Interface mutations in a minibinder against D-glycero-D-manno-heptose 1,7-bisphosphate phosphatase

The site on this Micromonosporaceae phosphatase poses a problem of mixed chemistry. Arginines, glutamines and acidic residues lie among alanines and a tryptophan, so a binder must cover nonpolar surface without stranding polar groups. Every structure here, and every gain, loss or lack of change, is a computational estimate rather than a measurement.

Target sequence: MTLVPAVFFDLGGTLLALDGDEIARDERGRVTVLPGVRERLAVLAGSPVFVVTNQAGVAEGTLTERQLQADLAQLSQATGGAVTDWAACTHRRDAGCVCRKPRTGLVEGLARTHGIDLTRSTMVGDSPADQQMAVAAGMARFVWAADYFG

Starting binder, 94 residues: QRAREATPEQRESLRRDLRREFGLSDETFERIDEALRTSRSPFPKAALLFLSAGIELDGESMVRLLDILERNGYPAWYRNPDGSIGSSPPVPAQ

Backbone model:
Amino acid sequence: MTLVPAVFFDLGGTLLALDGDEIARDERGRVTVLPGVRERLAVLAGSPVFVVTNQAGVAEGTLTERQLQADLAQLSQATGGAVTDWAACTHRRDAGCVCRKPRTGLVEGLARTHGIDLTRSTMVGDSPADQQMAVAAGMARFVWAADYFG
Amino acid sequence: QRAREATPEQRESLRRDLRREFGLSDETFERIDEALRTSRSPFPKAALLFLSAGIELDGESMVRLLDILERNGYPAWYRNPDGSIGSSPPVPAQ
């Protein structure tokens, strides 16, 4: 089996606009795709693209898993289906789970499912947790979202 | 993944629910049904098929779509062994 490289993105503050610490949504639940995202992901069409996100709001009761899925489905619709798959940690911040970034469970799980070589893959994010996760997972590169889309 | 769990009755109920809620043509339904049966991650594909039929789904409409799929036997997400969630069936860790 031949493993391939991929690009992994954080969600909030990287692909979708935030309102405070949460994904911003209007009265119909619409999310806002950040400037440059549609165009940049279109360049990646046909290659593996993933979203990995910490969503402790699910455990805290401020977000449902169904709403999180609806956010990601809107992103997929807006980006022409460029996103291959996603994974979300929905544990409390202090749960000690293996999936909350900077731990590597999310990217390792996606890599197993999709045949991804993390050592040839890129992480794009807007927080230190994303960078720390990329280092811990042995990923080839971390890029700040402002630089990737800027 | 094989979504062999959907019965003919569930499939017909899904067609009816999608037509009622979104006005979906039989042609678009057949493409969505195929994606649900054959795709490892059918949700992004289903959303694109709605858009190609001229139906852009907002957040509330996406929730309604997810509810319709789940009640008709099509799970919208999977729980991984580590407790995280995703849109594809997990592969065993090794």

Each step introduces mutations into the reference, the best binder up to that point, and is compared with it. Mutated positions always belong to the binder.

Step 1. V63W enlarges a helix 4 residue that rests against target R66, and Q94E alters the C-terminus, which has no lasting target contact. The variant ranks worse. W63 reaches target Q67 as well as R66, but binder W77 loses target Q69, and E94 stays unengaged. The indole may be too bulky to sit comfortably against these polar side chains.

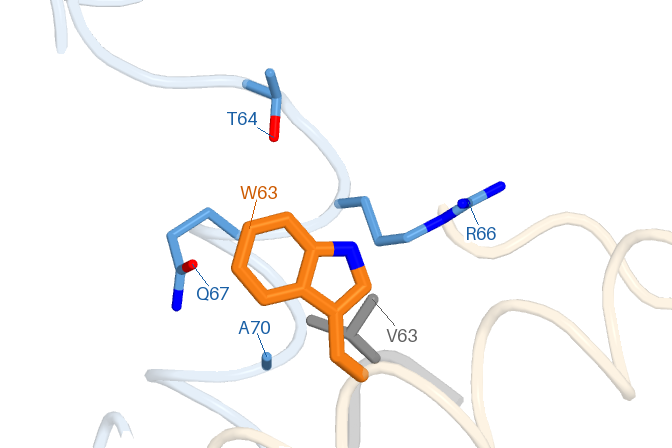
V63W near target R66 and Q67, with the old side chain gray, the new one orange and target residues blue. Throughout, dashed lines are the polar contacts of just the one model drawn; the text counts only contacts that most of the models share.

Step 2. P44L replaces a helix 3 proline that grazes target S76. W77I replaces a loop tryptophan that hydrogen-bonds to target E65 and lies against R66 and Q69. Predicted affinity is higher, and this variant becomes the reference. L44 meets target W86, I77 packs against E65 and Q69, and binder F43 gains Q69. Better nonpolar packing plausibly outweighs the lost hydrogen bond, though neither mutation can be credited alone.

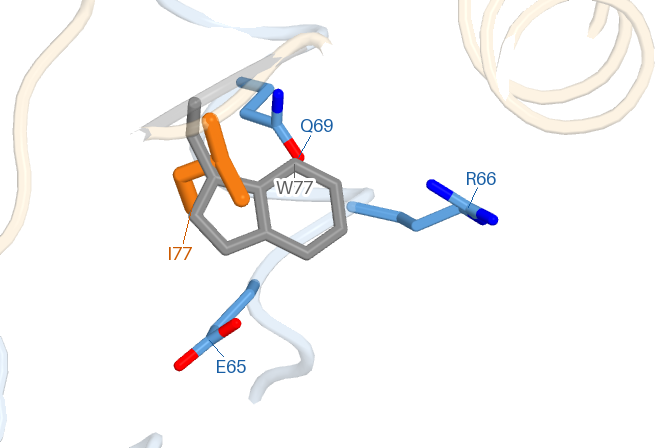
W77I beside target E65, R66 and Q69.

Step 3. V63N changes the contact with target R66, G86F adds a ring to strand 2 where glycine skims target W86 and A87, and V91S shortens a loop residue touching target T113. The modelled interface deteriorates sharply. N63 keeps R66 and F86 lies on A87, while S91 lets go of T113. That loss, or crowding of the strand, could be responsible.

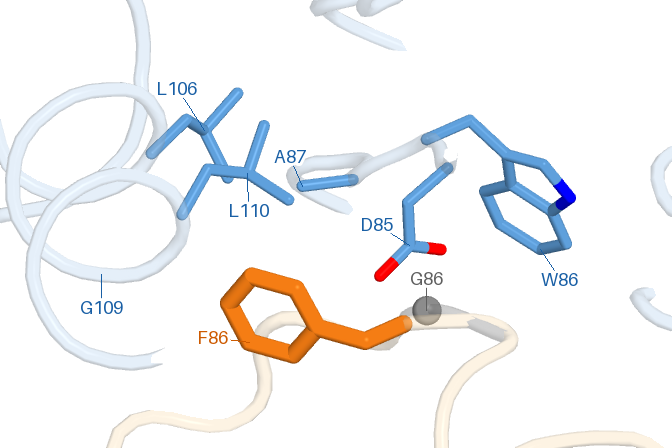
G86F near target W86, A87 and L106.

Step 4. E60R reverses a helix 4 charge that pairs with target R28, and D67E lengthens an acid paired with target R66. The combination is predicted to improve binding and is carried forward. R60 gives up the salt bridge but keeps its backbone hydrogen bond to R28. E67 now packs against R66 as well as pairing with it, and binder V63 gains target Q67. The longer acid's reach is a plausible source of the gain.

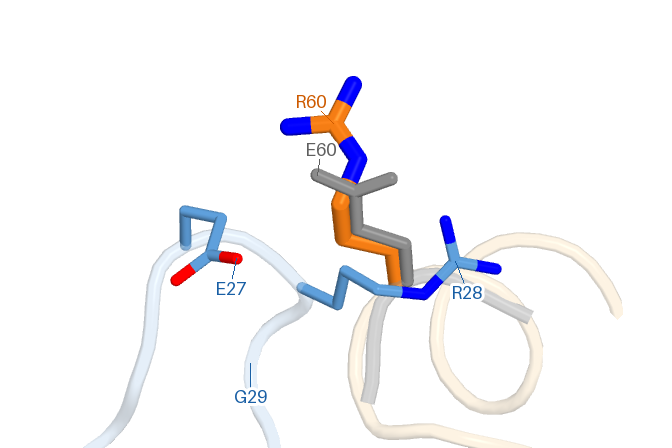
E60R beside target E27, R28 and G29.

Step 5. L48D puts an acid in helix 3 where leucine touches target G81, R60E returns glutamate to the position facing target R28, and L66I reshapes a helix 4 contact with target R66 and Q69. The result ranks better and becomes the reference. E60 regains its salt bridge, as does binder D58 with target R30, probably a better charge match for this arginine-bearing loop. I66 keeps the same partners and D48 only brushes the surface. Binder L44 also reaches target V83, and I55 gains a backbone hydrogen bond to target Q77.

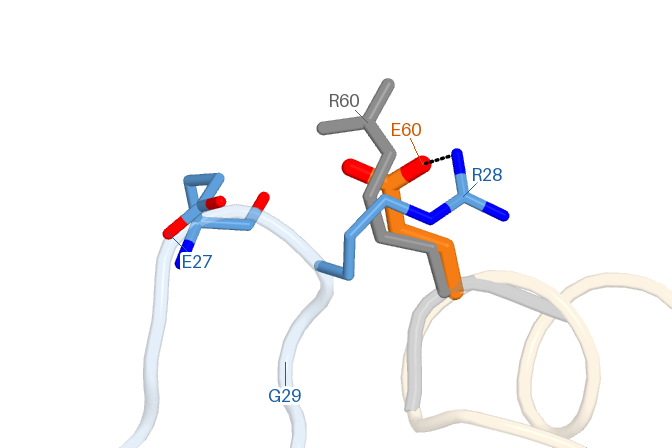
R60E beside target E27, R28 and G29.

Step 6. A76L enlarges a loop residue with a backbone hydrogen bond to target Q69, and S88A removes a loop hydroxyl bonded to target D85. Predicted affinity is lower. Neither hydrogen bond survives, and the new side chains make only glancing contact, so there appears to be little to compensate.

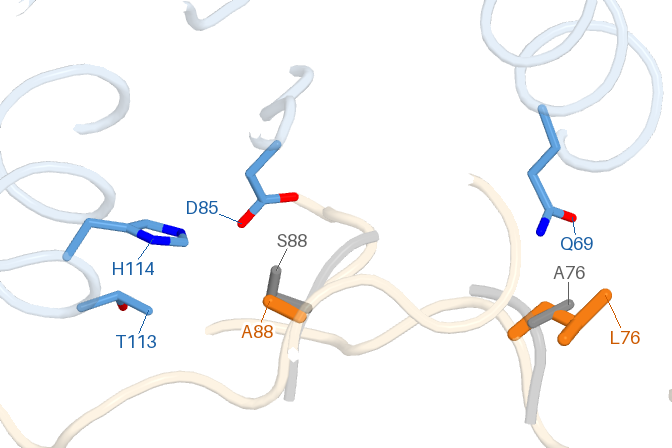
S88A and A76L with target Q69, D85 and H114.

Step 7. In helix 3, L44M changes the residue lying on target A73 and V83, and F50L one that just grazes target Q77. The ranking is essentially unchanged, and the reference is kept. M44 retains both contacts and adds target W86, while L50 remains peripheral. A flexible aliphatic chain seems an adequate substitute for leucine at 44.

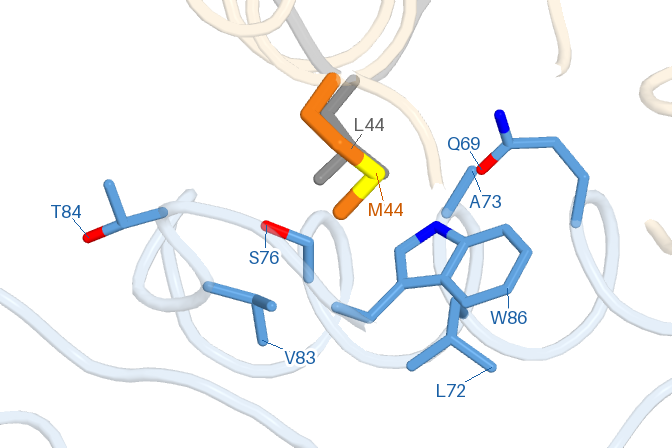
L44M among target A73, V83 and W86.

Step 8. I77T shrinks the residue packed against target E65, R66 and Q69, and S88M replaces the serine bonded to target D85. These mutations are predicted to impair binding. T77 touches Q69 and W86 but leaves E65 and R66, and M88 finds no stable partner. Binder S87 also loses its hydrogen bonds to target Q69 and D85. Reduced packing and fewer polar links probably both matter.

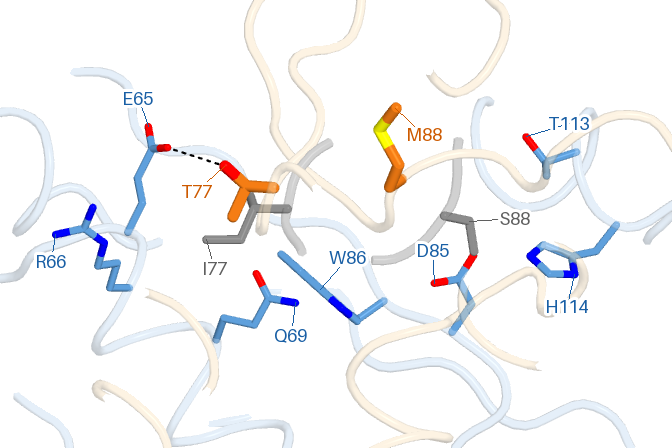
I77T and S88M with target E65, R66, Q69 and D85.

Step 9. L44Y places a phenol at the contact with target A73 and V83, D48L restores leucine near target S76 and G81, and V63T changes the residue against target R66 and Q67. The variant ranks far worse. Y44 hydrogen-bonds to the target L72 backbone and touches S76 and W86, but leaves A73 and V83. L48 regains G81, and T63 loses Q67. The new hydrogen bond may be a poor exchange for the aliphatic packing.

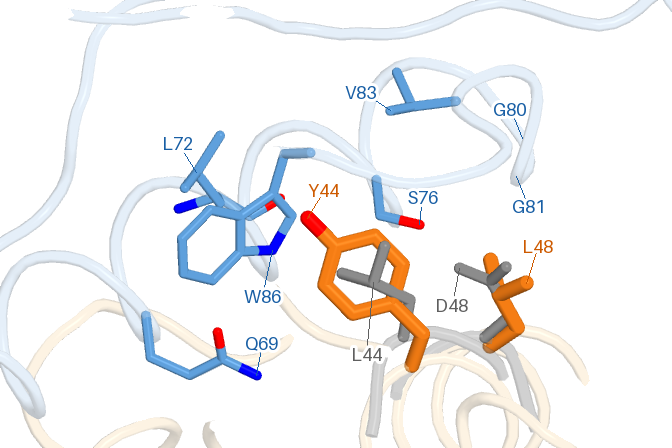
L44Y and D48L near target L72, S76, G81 and W86.

Step 10. Three loop residues change: D58Q removes the charge paired with target R28 and R30, A76F enlarges the residue bonded to target Q69, and D82F replaces an acid touching target V98. Predicted affinity falls steeply. The binder shifts on the target, and although F82 adds target G109, both salt bridges at 58 disappear. So do the backbone hydrogen bonds from binder positions 59 and 76 to target R28 and Q69. Losing these anchors probably outweighs the ring's extra contact.

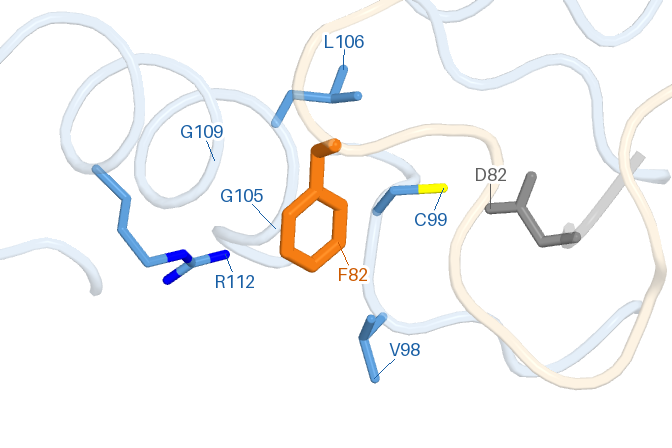
D82F near target V98 and G109, with the old binder superposed on the new pose.

Step 11. I77T again alters the contact with target E65, R66 and Q69. It comes with G83Q and S84A in strand 2, where glycine skims target T90 and H91 and serine touches target C99. A large deterioration of the modelled interface follows. T77 loses R66, and neither Q83 nor A84 holds a contact. The drop exceeds that in step 8, suggesting that the strand mutations add a cost of their own.

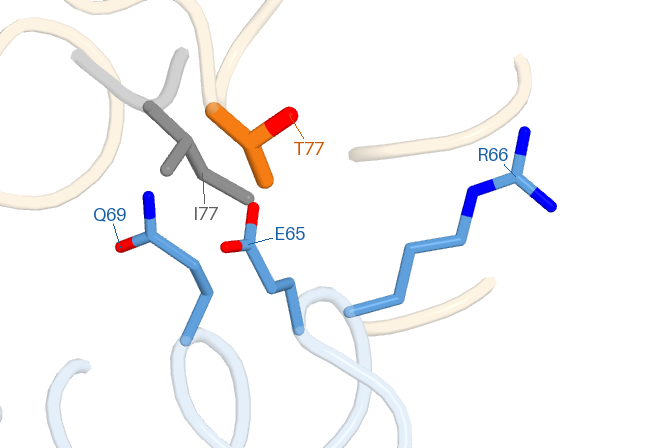
I77T beside target E65, R66 and Q69.

Step 12. F43M removes a helix 3 ring lying on target Q69 and A73, and L51E introduces a charge where leucine meets target Q77. The pair is predicted to impair binding severely. M43 keeps only Q69. E51 still touches Q77, but the backbone bond from binder I55 to that glutamine is lost. Less cover over A73 and an unpaired carboxylate are both plausible causes.

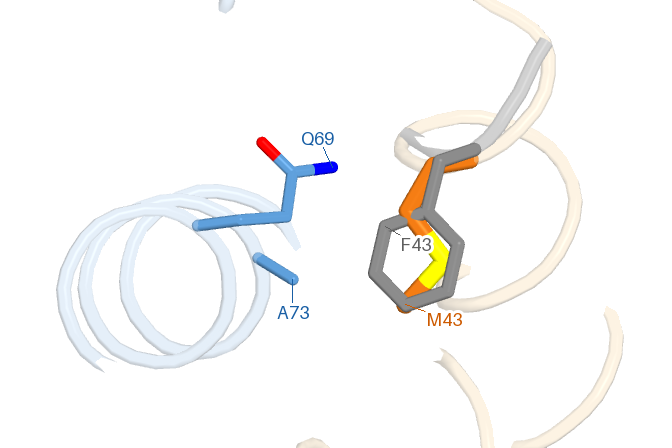
F43M beside target Q69 and A73.

Step 13. L44F puts a ring against target A73 and V83, and R79N removes the strand 1 arginine paired with target E65. This variant ranks worse. F44 keeps both contacts and spreads onto target L72, S76 and W86, whereas N79 disengages. The broken salt bridge is the simplest explanation, although the ring's effect is not isolated.

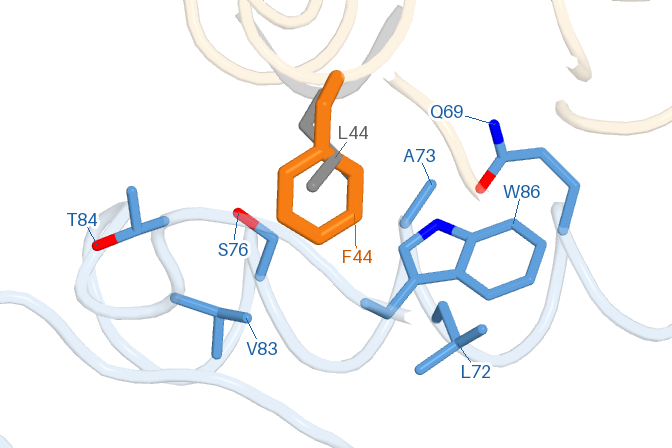
L44F among target L72, A73, S76, V83 and W86.

Step 14. L44Y, at the contact with target A73 and V83, is combined with F50L and L51Q, whose original side chains respectively graze and pack against target Q77. Predicted affinity is lower. Y44 hydrogen-bonds to target W86 but leaves V83, and L50 makes no lasting contact. Q51 hydrogen-bonds to Q77, while the backbone bonds to Q77 from binder A47, I55 and L57 all vanish. The new amide may compete with that network.

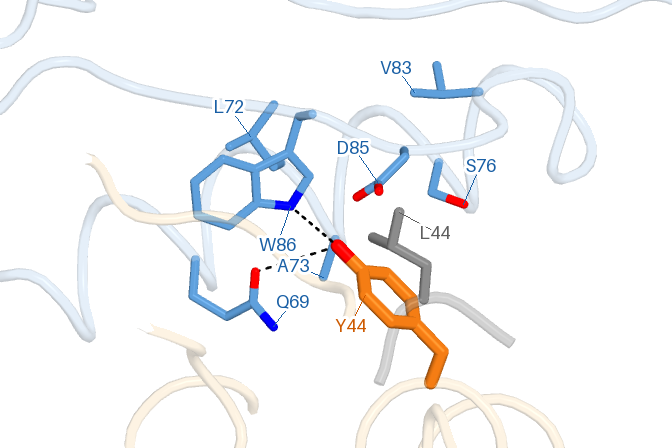
L44Y near target A73, S76 and W86.

Step 15. G83S and S84W enlarge the strand 2 residues that respectively skim target T90 and H91 and touch target C99. The modelled interface deteriorates markedly. S83 remains marginal, while W84 extends over target A87, C99, L106 and G109. These added contacts do not explain the result. As in step 11, replacing glycine 83 may strain the local backbone.

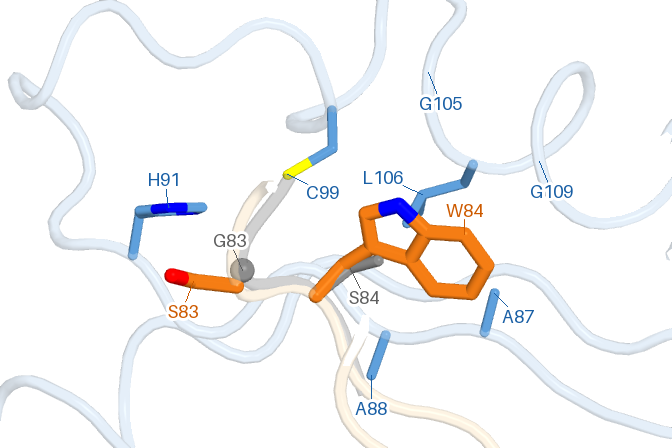
S84W and G83S near target H91, C99 and L106.

Step 16. S41A changes a loop residue grazing target T84 and D85, and A76L the alanine bonded to target Q69. S87R replaces a loop serine that hydrogen-bonds to target Q69 and D85 and touches W86. The design ranks much worse. A41 stays marginal and L76 keeps its backbone bond. R87 forms a salt bridge with D85 and bonds to the target backbone at V83 and T84, but leaves Q69. Binder I55 and L57 lose their bonds to target Q77, so accommodating the larger residues may disturb the wider interface.

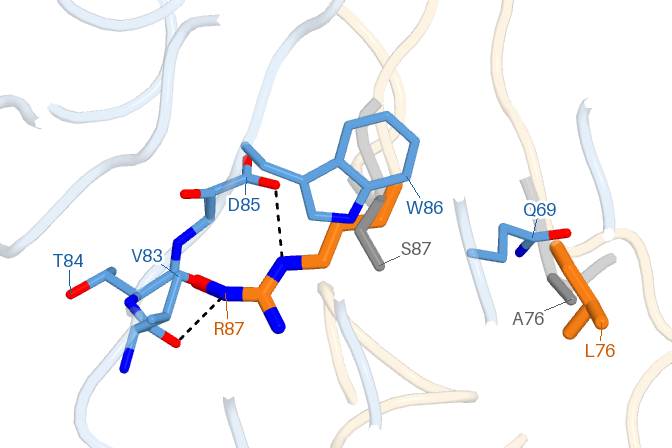
S87R and A76L with target Q69, T84 and D85.

Step 17. D58Y replaces the acid paired with target R28 and R30, and G59M the helix 4 glycine bonded to the R28 backbone. I85M changes a strand 2 residue packed against target E65, W86 and T90. Predicted affinity is far lower. M85 keeps its contacts and adds target L68, and M59 touches target Q67 and A70. Y58 still lies on both arginines, but its salt bridges are gone, as are the backbone bonds from binder positions 59 and 60 to R28. As in step 10, a loosened hold on this loop is the likely cost.

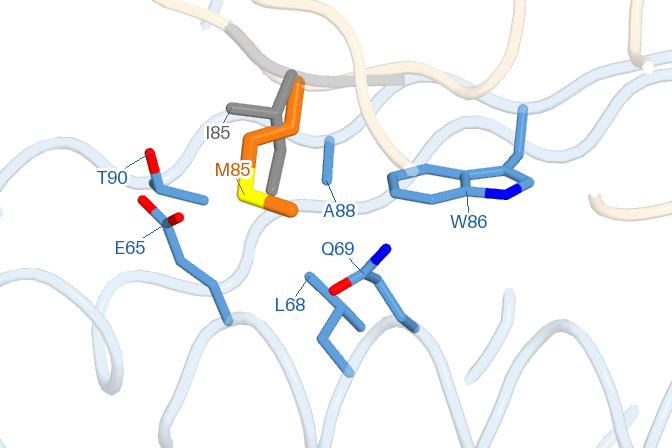
I85M among target E65, L68, W86 and T90.

Step 18. L57F enlarges a loop residue with a backbone bond to target Q77, and M62Y replaces a helix 4 methionine spanning target A70, A73, Q74 and Q77. The mutations are predicted to impair binding greatly. F57 keeps its bond and also packs on Q77. Y62 gains target Q69 but abandons Q74 and Q77, and binder L44 loses target A73. A rigid ring probably follows this helical surface less well than methionine.

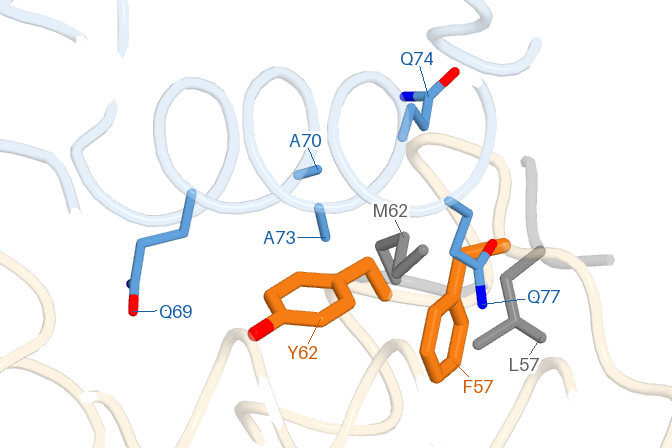
M62Y and L57F along target A70, A73, Q74 and Q77.

The best design overall is the reference from step 5, carrying P44L, L48D, L66I, D67E and W77I. It ranks far better than the start, and its interface is predicted with confidence.

Final binder: QRAREATPEQRESLRRDLRREFGLSDETFERIDEALRTSRSPFLKAADLFLSAGIELDGESMVRLIEILERNGYPAIYRNPDGSIGSSPPVPAQ

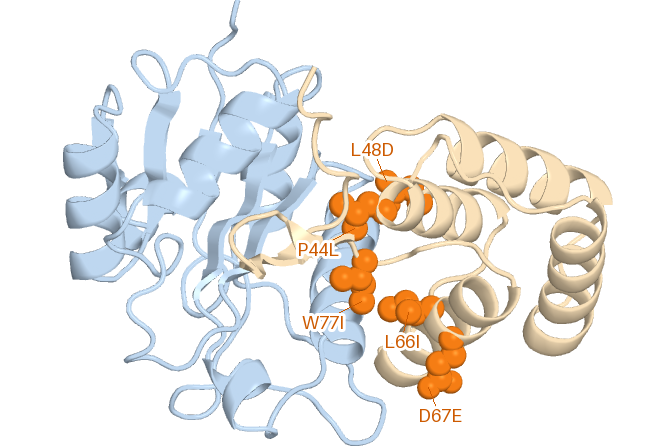
The final complex, with the target pale blue, the binder pale orange and side chains that differ from the start as orange spheres.

Because mutations come in groups, preferences at single positions remain inferences. The predictions favor nonpolar packing along the target helix from E65 to Q77, using binder F43, leucine or methionine at 44, L51, M62, V63, I66 and I77. Around that core they favor complementary charges: binder D58 and E60 at target R28 and R30, binder E67 and E70 at target R66, and binder R79 at target E65.

They also favor preserving the backbone hydrogen bonds to target R28, Q69 and Q77, and the pairing of binder I85 with target A88. Small residues appear to suit binder positions 59, 76, 83, 84 and 86, with serines at 87 and 88 beside target D85. The changes to avoid, by these models, are removing the charges at 58 or 79, making 51, 63 or 77 polar, and adding aromatic bulk that gains contacts at the expense of existing anchors.